Designing a minibinder against a bacterial MazG-like domain

The target was a bacterial NTP pyrophosphohydrolase MazG-like domain-containing protein. Its site ran along a helical stretch from alanine to arginine, with loops at either end, and faced two helices of an 80-residue minibinder.

Target sequence: MNKKTVSINELIKVCYAIARSKGWWDRRRSDAELIALMHSELSEALEALREHKPKEELAEELADCCIRIFDYCGRKKIDLERAILKKIEKNKNRPYRHGNKKY

Starting binder: NEEREYRRRMTVALFNYRRNVLISYLRVLRAMIRAWRASGGSAEEKELREDVESAIRGAILLLSELLKSVGDLIEVALED

The two are predicted to dock like this:
């Protein structure tokens, strides 16, 4: 298995394939419910910080959120990899500290 | 004392996060319900109804998490 060469598009494909094989898409799921699940994973990450959990456990919660985002993008045919690359290029040209805006 | 203050502050932060998410979510759910009610007799009615049902499951999830944070706030308040 060649872990070092996996792209975001490949991860999305894998996440969606697993989700379909487990029946996660067998019933209709609204965008609202799917976004709620992403928020749930982020709130678990915040809970991990509150509980002083090891860094590995925080990484697991963040990974769970990413997997839900990748699954969503696979299902909805969103080219997330391209979107990320465009945002990275835009951010390279952003003024220091967003021109006096707070982050 | 510093640990107790950290835990209190993070408990409040988690509560505020979950509350704000739920409030924003319920506004979306309300809009979805209105769209579904306006769709009576249309080809889209069944899909809109199913989307509302799905969105209600999301609301229940977010509410349950907020209630957990309420419990955590109570625990923090009962400490010295």
């Amino acid at each position: 298995m060649n872990k070092k060469t996996v792209s975001i598009n490949e991860l999305i494909k894998v996440c969606y394939a697993i989700a379909r094989s487990k029946g996660w898409w067998d019933r209709r799921r609204s965008d609202a419910e799917l976004i709620a699940l992403m928020h749930s994973e982020l709130s678990e990450a915040l809970e991990a910080l509150r509980e002083h959990k090891p860094k590995e456990e925080l990484a697991e919660e963040l990974a769970d959120c990413c997997i839900r985002i990748f699954d969503y993008c696979g299902r909805k045919k969103i080219d997330l990899e391209r979107a990320i690359l465009k945002k990275i290029e835009k951010n390279k040209n952003r003024p220091y500290r967003h021109g006096n805006k707070k982050y | 004392n510093e640990e107790r203050e950290y835990r209190r502050r993070m408990t409040v932060a988690l509560f505020n996060y979950r509350r704000n998410v739920l409030i924003s979510y319920l506004r979306v759910l309300r809009a979805m319900i209105r769209a579904w009610r306006a769709s009576g007799g249309s080809a889209e009615e069944k899909e809109l109804r199913e989307d509302v049902e799905s969105a209600i499951r999301g609301a229940i999830l977010l509410l349950s998490e907020l209630l957990k944070s309420v419990g955590d706030l109570i625990e923090v308040a009962l400490e010295d």

All structures and outcomes here were computed, so every verdict on binding is a prediction rather than a measurement. Each design was built on and compared with the parent, meaning the best design up to that point.

1. The first design put glutamine in place of binder Glu47, which touched target Arg28, and lysine in place of Asp72, which lay near target Glu47 and formed a salt bridge with target Arg50. It underperformed the parent in silico. Gln47 still touched Arg28, but Lys72 faced Arg50 with a like charge, probably turning attraction into repulsion.

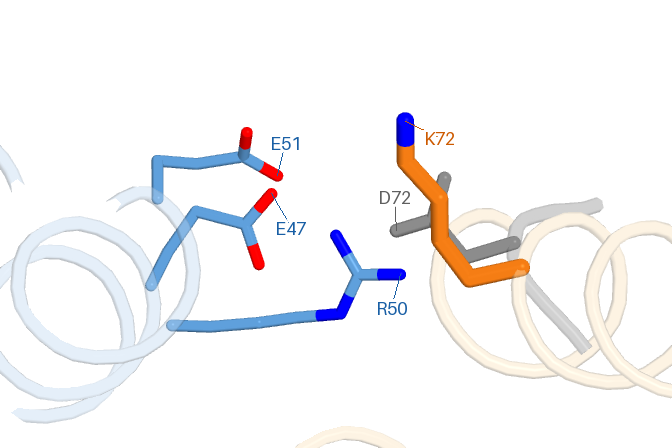
Lysine in place of binder Asp72 beside target Glu47, Arg50 and Glu51, with the old side chain gray, the new one orange and target residues blue. The close-ups each come from a single predicted structure, whose polar contacts are dashed; the discussion ignores those that don't recur across predictions.

2. Next came phenylalanine in place of binder Leu22, which had no steady target contact, and glutamine in place of the salt-bridging Asp72. This design outperformed the parent in silico and replaced it. Gln72 hydrogen-bonded to target Glu47 while resting against Arg50, and binder Arg18 gained a salt bridge to that glutamate. A neutral amide may suit a spot between opposite charges, though Phe22 could have contributed without making steady contact.

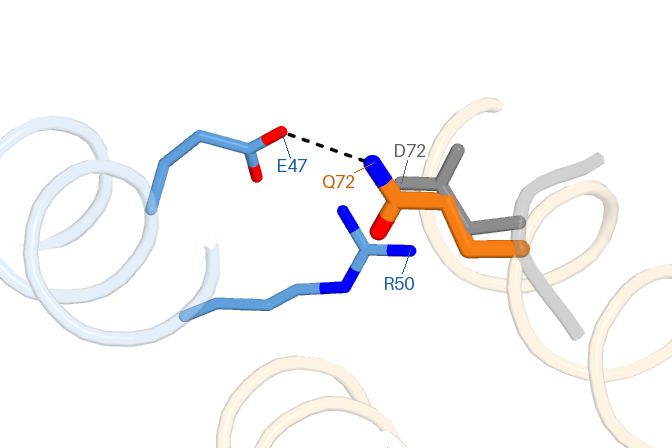
Glutamine in place of binder Asp72, with target Glu47 and Arg50.

3. Glutamate went in place of binder Leu14, which lay against target Ser43, Leu46 and Glu47, and histidine in place of Arg18, which contacted Ser43 and Glu47. In silico, the pair underperformed. Glu14 formed a salt bridge with target Arg50, but binder Thr11 lost its hydrogen bond there and His18 made no bridge to Glu47. The new ion pair apparently did not repay those losses.

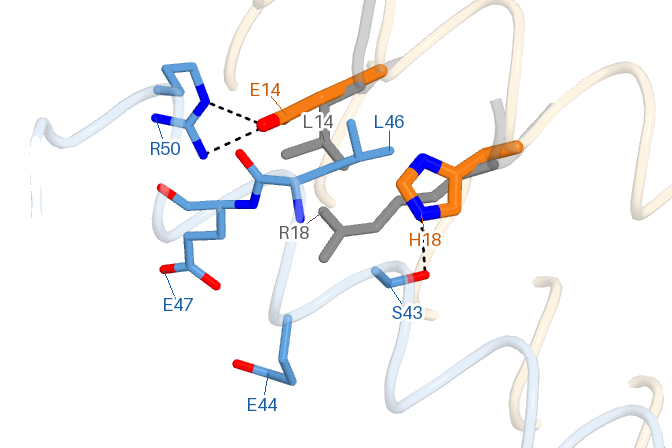
Glutamate in place of binder Leu14 and histidine in place of Arg18, with target Ser43, Leu46, Glu47 and Arg50.

4. This design had glutamine in place of both binder Arg18 and Tyr6, whose side chain hydrogen-bonded to the backbone of target Leu49 and touched Arg50 and His52. It underperformed in silico. Gln6 kept only the His52 contact, and Gln18 hydrogen-bonded to Ser43 without bridging to Glu47. The shorter side chains probably covered this end of the site less well.

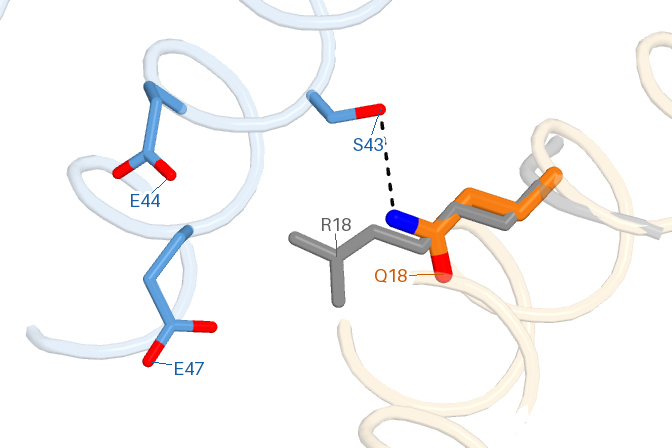
Glutamine in place of binder Arg18, with target Ser43, Glu44 and Glu47.

5. Isoleucine in place of binder Tyr25, which covered target Ala32 and Ala36, came with threonine in place of Met32, which grazed Ser30 and Ala32. The result underperformed the parent in silico. Ile25 reached only Ala32, and Thr32 had no steady contact. Alanines leave room above a helix, which a large ring may fill better.

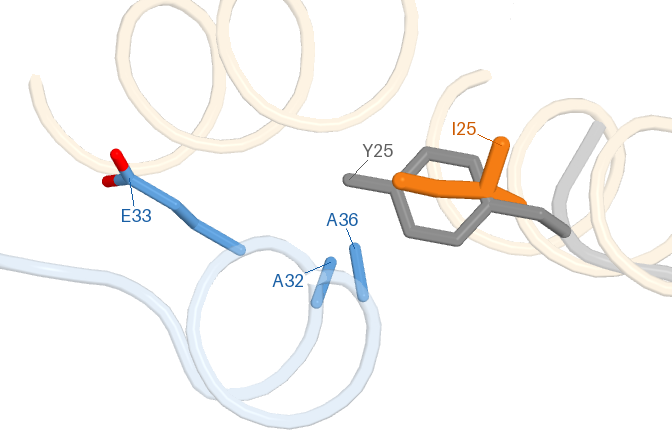
Isoleucine in place of binder Tyr25, with target Ala32, Glu33 and Ala36.

6. Serine went in place of binder Val21, which sat against target His39, and tyrosine in place of binder Glu47, which in this parent formed a salt bridge with target Arg28. Together they underperformed in silico. Ser21 only brushed His39, while Tyr47 lay against Arg28 and hydrogen-bonded to it through the backbone. Losing either the nonpolar contact or the charge pair could explain the result.

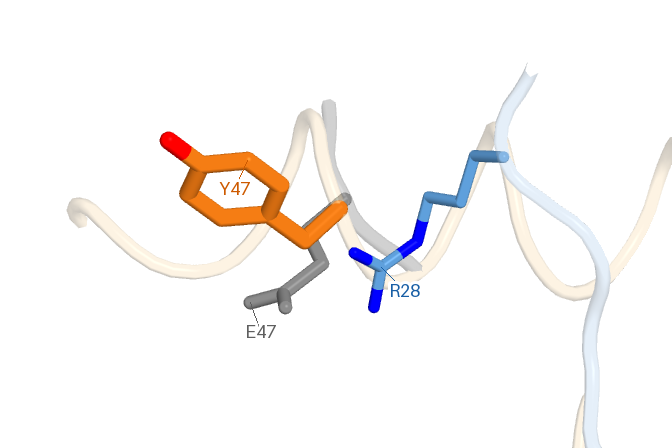
Tyrosine in place of binder Glu47, with target Arg28.

7. Two binder tyrosines changed: leucine in place of Tyr6, by target Leu49 and His52, and isoleucine in place of Tyr17, which hydrogen-bonded to target His39 and touched Ser43 and Leu46. The design underperformed in silico. Leu6 lost steady contact, and Ile17 just skimmed Leu46. Both positions seemed to benefit from tyrosine's reach and hydroxyl group.

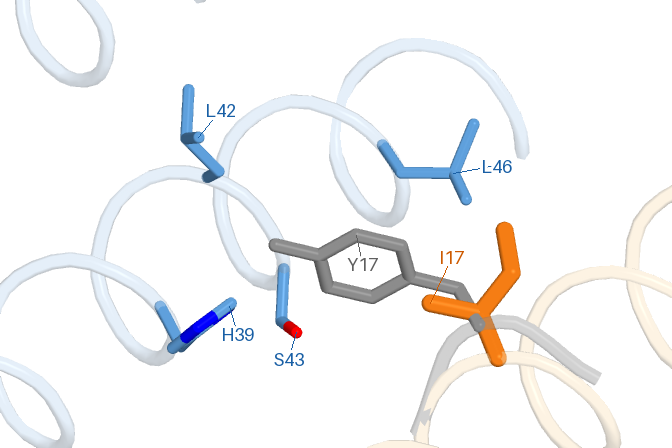
Isoleucine in place of binder Tyr17, with target His39, Leu42, Ser43 and Leu46.

8. Arginine in place of binder Leu14, on the patch around target Leu46, accompanied glutamate in place of Arg57, which touched target Arg27 and formed a salt bridge with Glu33. In silico, this underperformed by a wide margin. Arg14 bridged to target Glu44 and Glu47, but binder Arg18 lost its own bridge and Glu57 made only glancing contacts. The new charges may have disrupted more than they added.

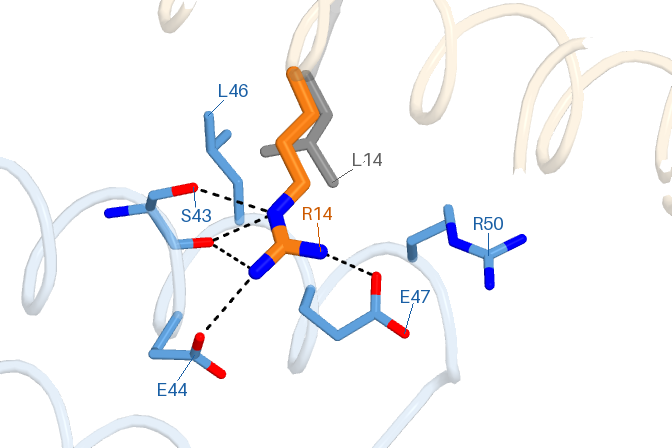
Arginine in place of binder Leu14, with target Ser43, Glu44, Leu46 and Glu47.

9. Alanine went in place of binder Thr11, which hydrogen-bonded to target Arg50, and methionine in place of Gln72, which hydrogen-bonded to target Glu47. The combination greatly underperformed in silico. Both new side chains touched the target, but neither could make those bonds. Covering charged groups without offering polar partners was probably costly.

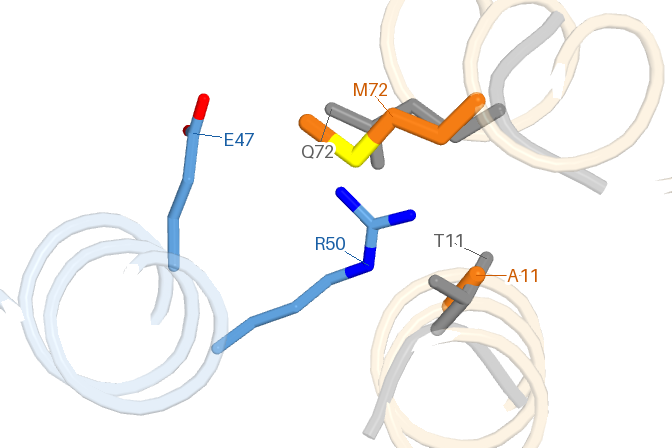
Methionine in place of binder Gln72 and alanine in place of Thr11, with target Glu47 and Arg50.

10. Here phenylalanine stood in place of binder Leu14, by target Ser43, Leu46 and Glu47, and methionine in place of Leu61, which touched target Leu37 and Ser40. The design heavily underperformed the parent in silico. Phe14 kept the same partners and Met61 added Ala36, but binder Met10 lost target Leu49, and Arg18 lost contacts with Ser43 and Glu47. The ring may have crowded its neighbours.

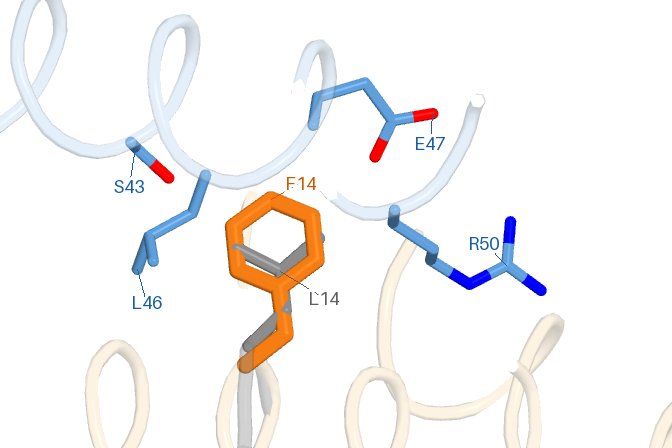
Phenylalanine in place of binder Leu14, with target Ser43, Leu46, Glu47 and Arg50.

11. Tyrosine in place of binder Arg7, which sat near the like-charged target Arg50, was paired with isoleucine in place of Tyr25, over target Ala32 and Ala36. This underperformed severely in silico. The complex could not be modelled with confidence, so contacts offered no explanation. Ile25 had also appeared in design 5, but neither design isolated it.

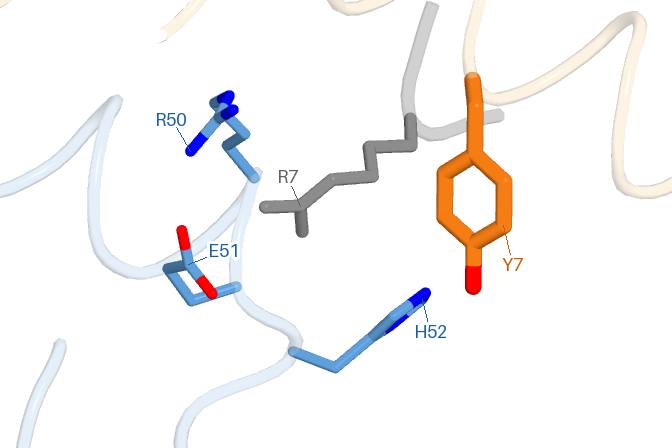
Tyrosine in place of binder Arg7, overlaid on the parent's pose, with target Arg50, Glu51 and His52.

12. Leucine went in place of binder Glu50, which touched target Arg28, and threonine in place of Ser54, which nestled against target Arg29 and hydrogen-bonded to Ser30 and Glu33. In silico, the design underperformed. Leu50 still met Arg28, and Thr54 kept the Ser30 bonds but lost Glu33. The extra methyl may have misaligned the hydroxyl, while leucine removed a negative charge beside an arginine-rich loop.

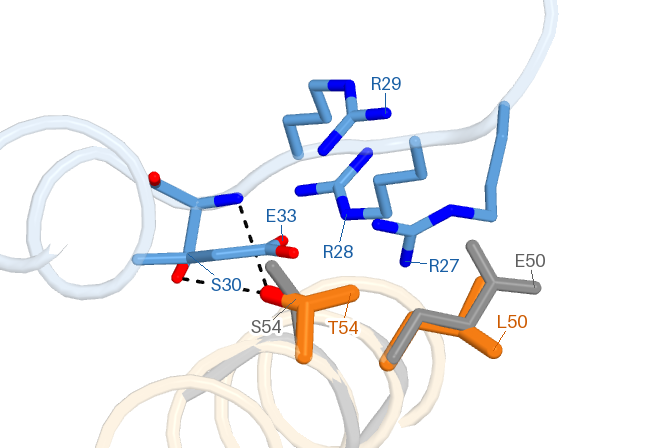
Threonine in place of binder Ser54 and leucine in place of Glu50, with target Arg28, Arg29, Ser30 and Glu33.

13. Serine in place of binder Thr11 and asparagine in place of Gln72 trimmed the hydrogen-bond partners of target Arg50 and Glu47, respectively. These substitutions underperformed in silico. Ser11 kept its bond, whereas Asn72 touched Arg50 without bonding to Glu47. The shorter amide probably lacked the reach.

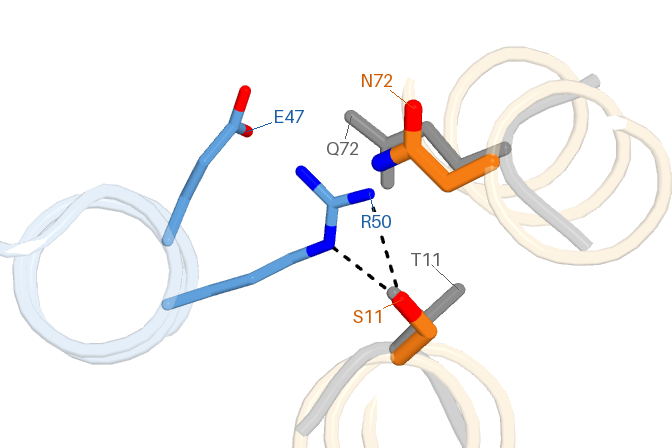
Asparagine in place of binder Gln72 and serine in place of Thr11, with target Glu47 and Arg50.

14. Valine went in place of binder Ala55, which grazed target Ser30 and Ala32, and phenylalanine in place of Gly58, which grazed Glu33 and Ala36. The design underperformed in silico by a large margin. Phe58 pressed against target Glu33 and Leu37, but binder Glu50 and Asp51 lost contacts with the target's loop. The added bulk may have wedged the surfaces apart.

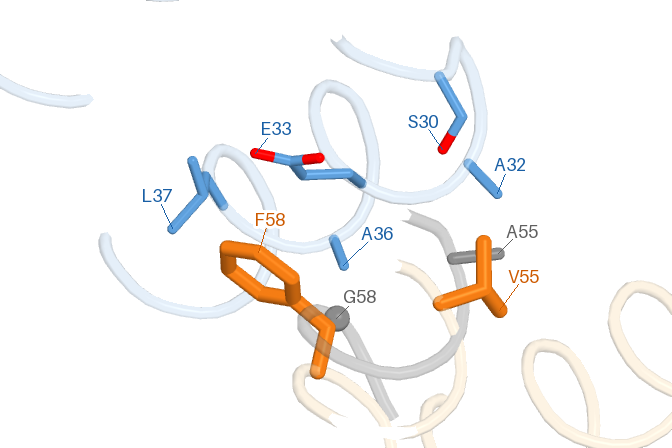
Phenylalanine in place of binder Gly58 and valine in place of Ala55, with target Ser30, Ala32, Glu33, Ala36 and Leu37.

15. Proline in place of binder Leu14, by target Leu46, joined glutamine in place of binder Glu47, a salt-bridge partner of target Arg28. In silico, they greatly underperformed the parent. Pro14 had no steady contact, and Gln47 merely brushed Arg29. Proline lacks the backbone hydrogen that a helix relies on, so it may have distorted the first helix.

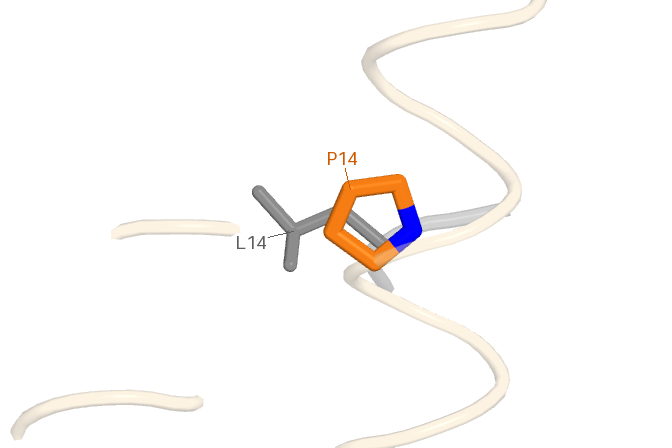
Proline in place of binder Leu14, with the parent overlaid on the new pose and no target residue near enough to draw.

16. Lysine went in place of binder Leu62, which touched target Ala36, and arginine in place of Glu65, which hydrogen-bonded to target Ser40 and Ser43 near Glu44. The pair underperformed severely in silico. No reliable binding arrangement emerged, leaving the cause uncertain, though long charged side chains may have fitted poorly against these small residues.

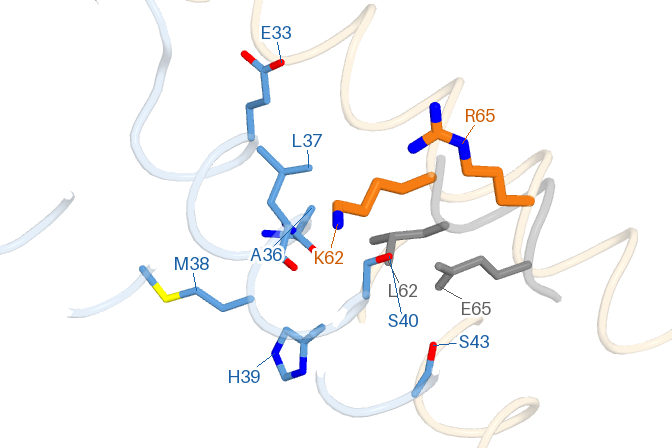
Arginine in place of binder Glu65 and lysine in place of Leu62, overlaid on the parent's pose, with target Ala36, Leu37, Ser40 and Ser43.

17. Glutamate in place of binder Ala35 and phenylalanine in place of Leu66 changed two residues without steady target contact. This design outperformed the parent in silico and was carried forward. Neither new residue made steady contact, and some interactions disappeared, including the salt bridge from binder Arg18 to target Glu47. The contacts did not explain the gain, which might have come from the binder's own fold.

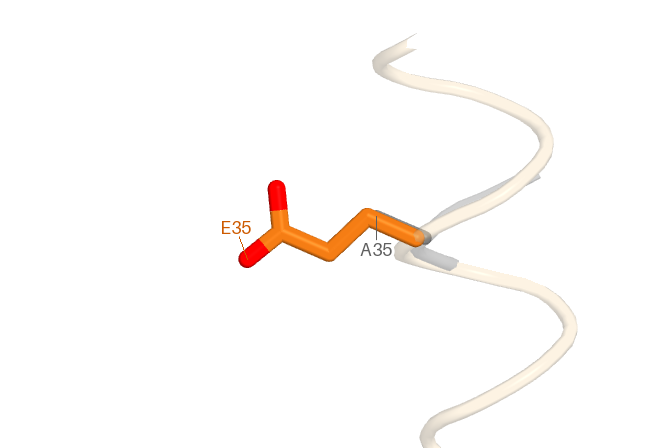
Glutamate in place of binder Ala35, with no target residue near enough to draw.

18. Asparagine went in place of binder Arg7, near target Arg50, and arginine in place of Gln72, which contacted target Glu47 and Arg50. The design underperformed its parent in silico by a wide margin. Asn7 hydrogen-bonded to Arg50, but binder Thr11 lost its bond there, and Arg72 brought a like charge alongside. As with lysine in design 1, repulsion was a plausible cause.

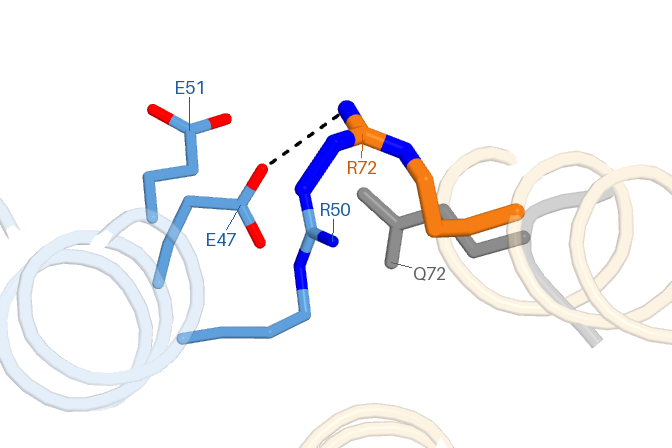
Arginine in place of binder Gln72, with target Glu47, Arg50 and Glu51.

The best overall was design 17, which far outperformed the starting binder in silico and had a confidently predicted interface. It carried Phe22, Glu35, Phe66 and Gln72, of which only Gln72 steadily touched the target.

Final binder: NEEREYRRRMTVALFNYRRNVFISYLRVLRAMIREWRASGGSAEEKELREDVESAIRGAILLLSEFLKSVGQLIEVALED

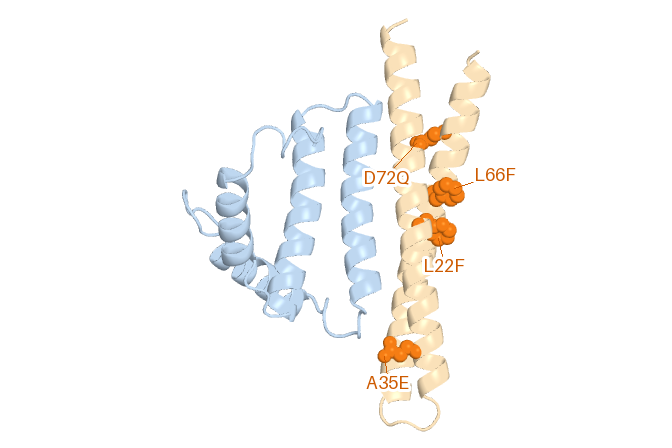
The final complex, with the target pale blue, the binder pale orange and side chains that differ from the start as orange spheres.

Because substitutions came in pairs, what this target wants can only be inferred. On the binder's first helix, the predictions favor tyrosines at 6, 17 and 25, reaching target His52, His39 and the Ala32/Ala36 patch. They also favor leucine at 14 against target Leu46, valine at 21 against His39, a hydroxyl at 11 for Arg50, and arginine at 18 by Ser43, although its salt bridge appeared dispensable.

On the second helix, the predictions favor acidic residues at 47, 50 and 51 facing target Arg28, serine at 54 for Ser30 and Glu33, and arginine at 57 for Glu33. Leucines at 61 and 62 covered target Leu37 and Ala36, and glutamate at 65 bonded to Ser40. At 72 they favor glutamine, neutral and long enough to bond to target Glu47 beside Arg50. They argue against positive charge at 62, 65 or 72, bulk at 58, charge, a ring or proline at 14, and trading hydrogen bonds for nonpolar contact around target Glu47 and Arg50.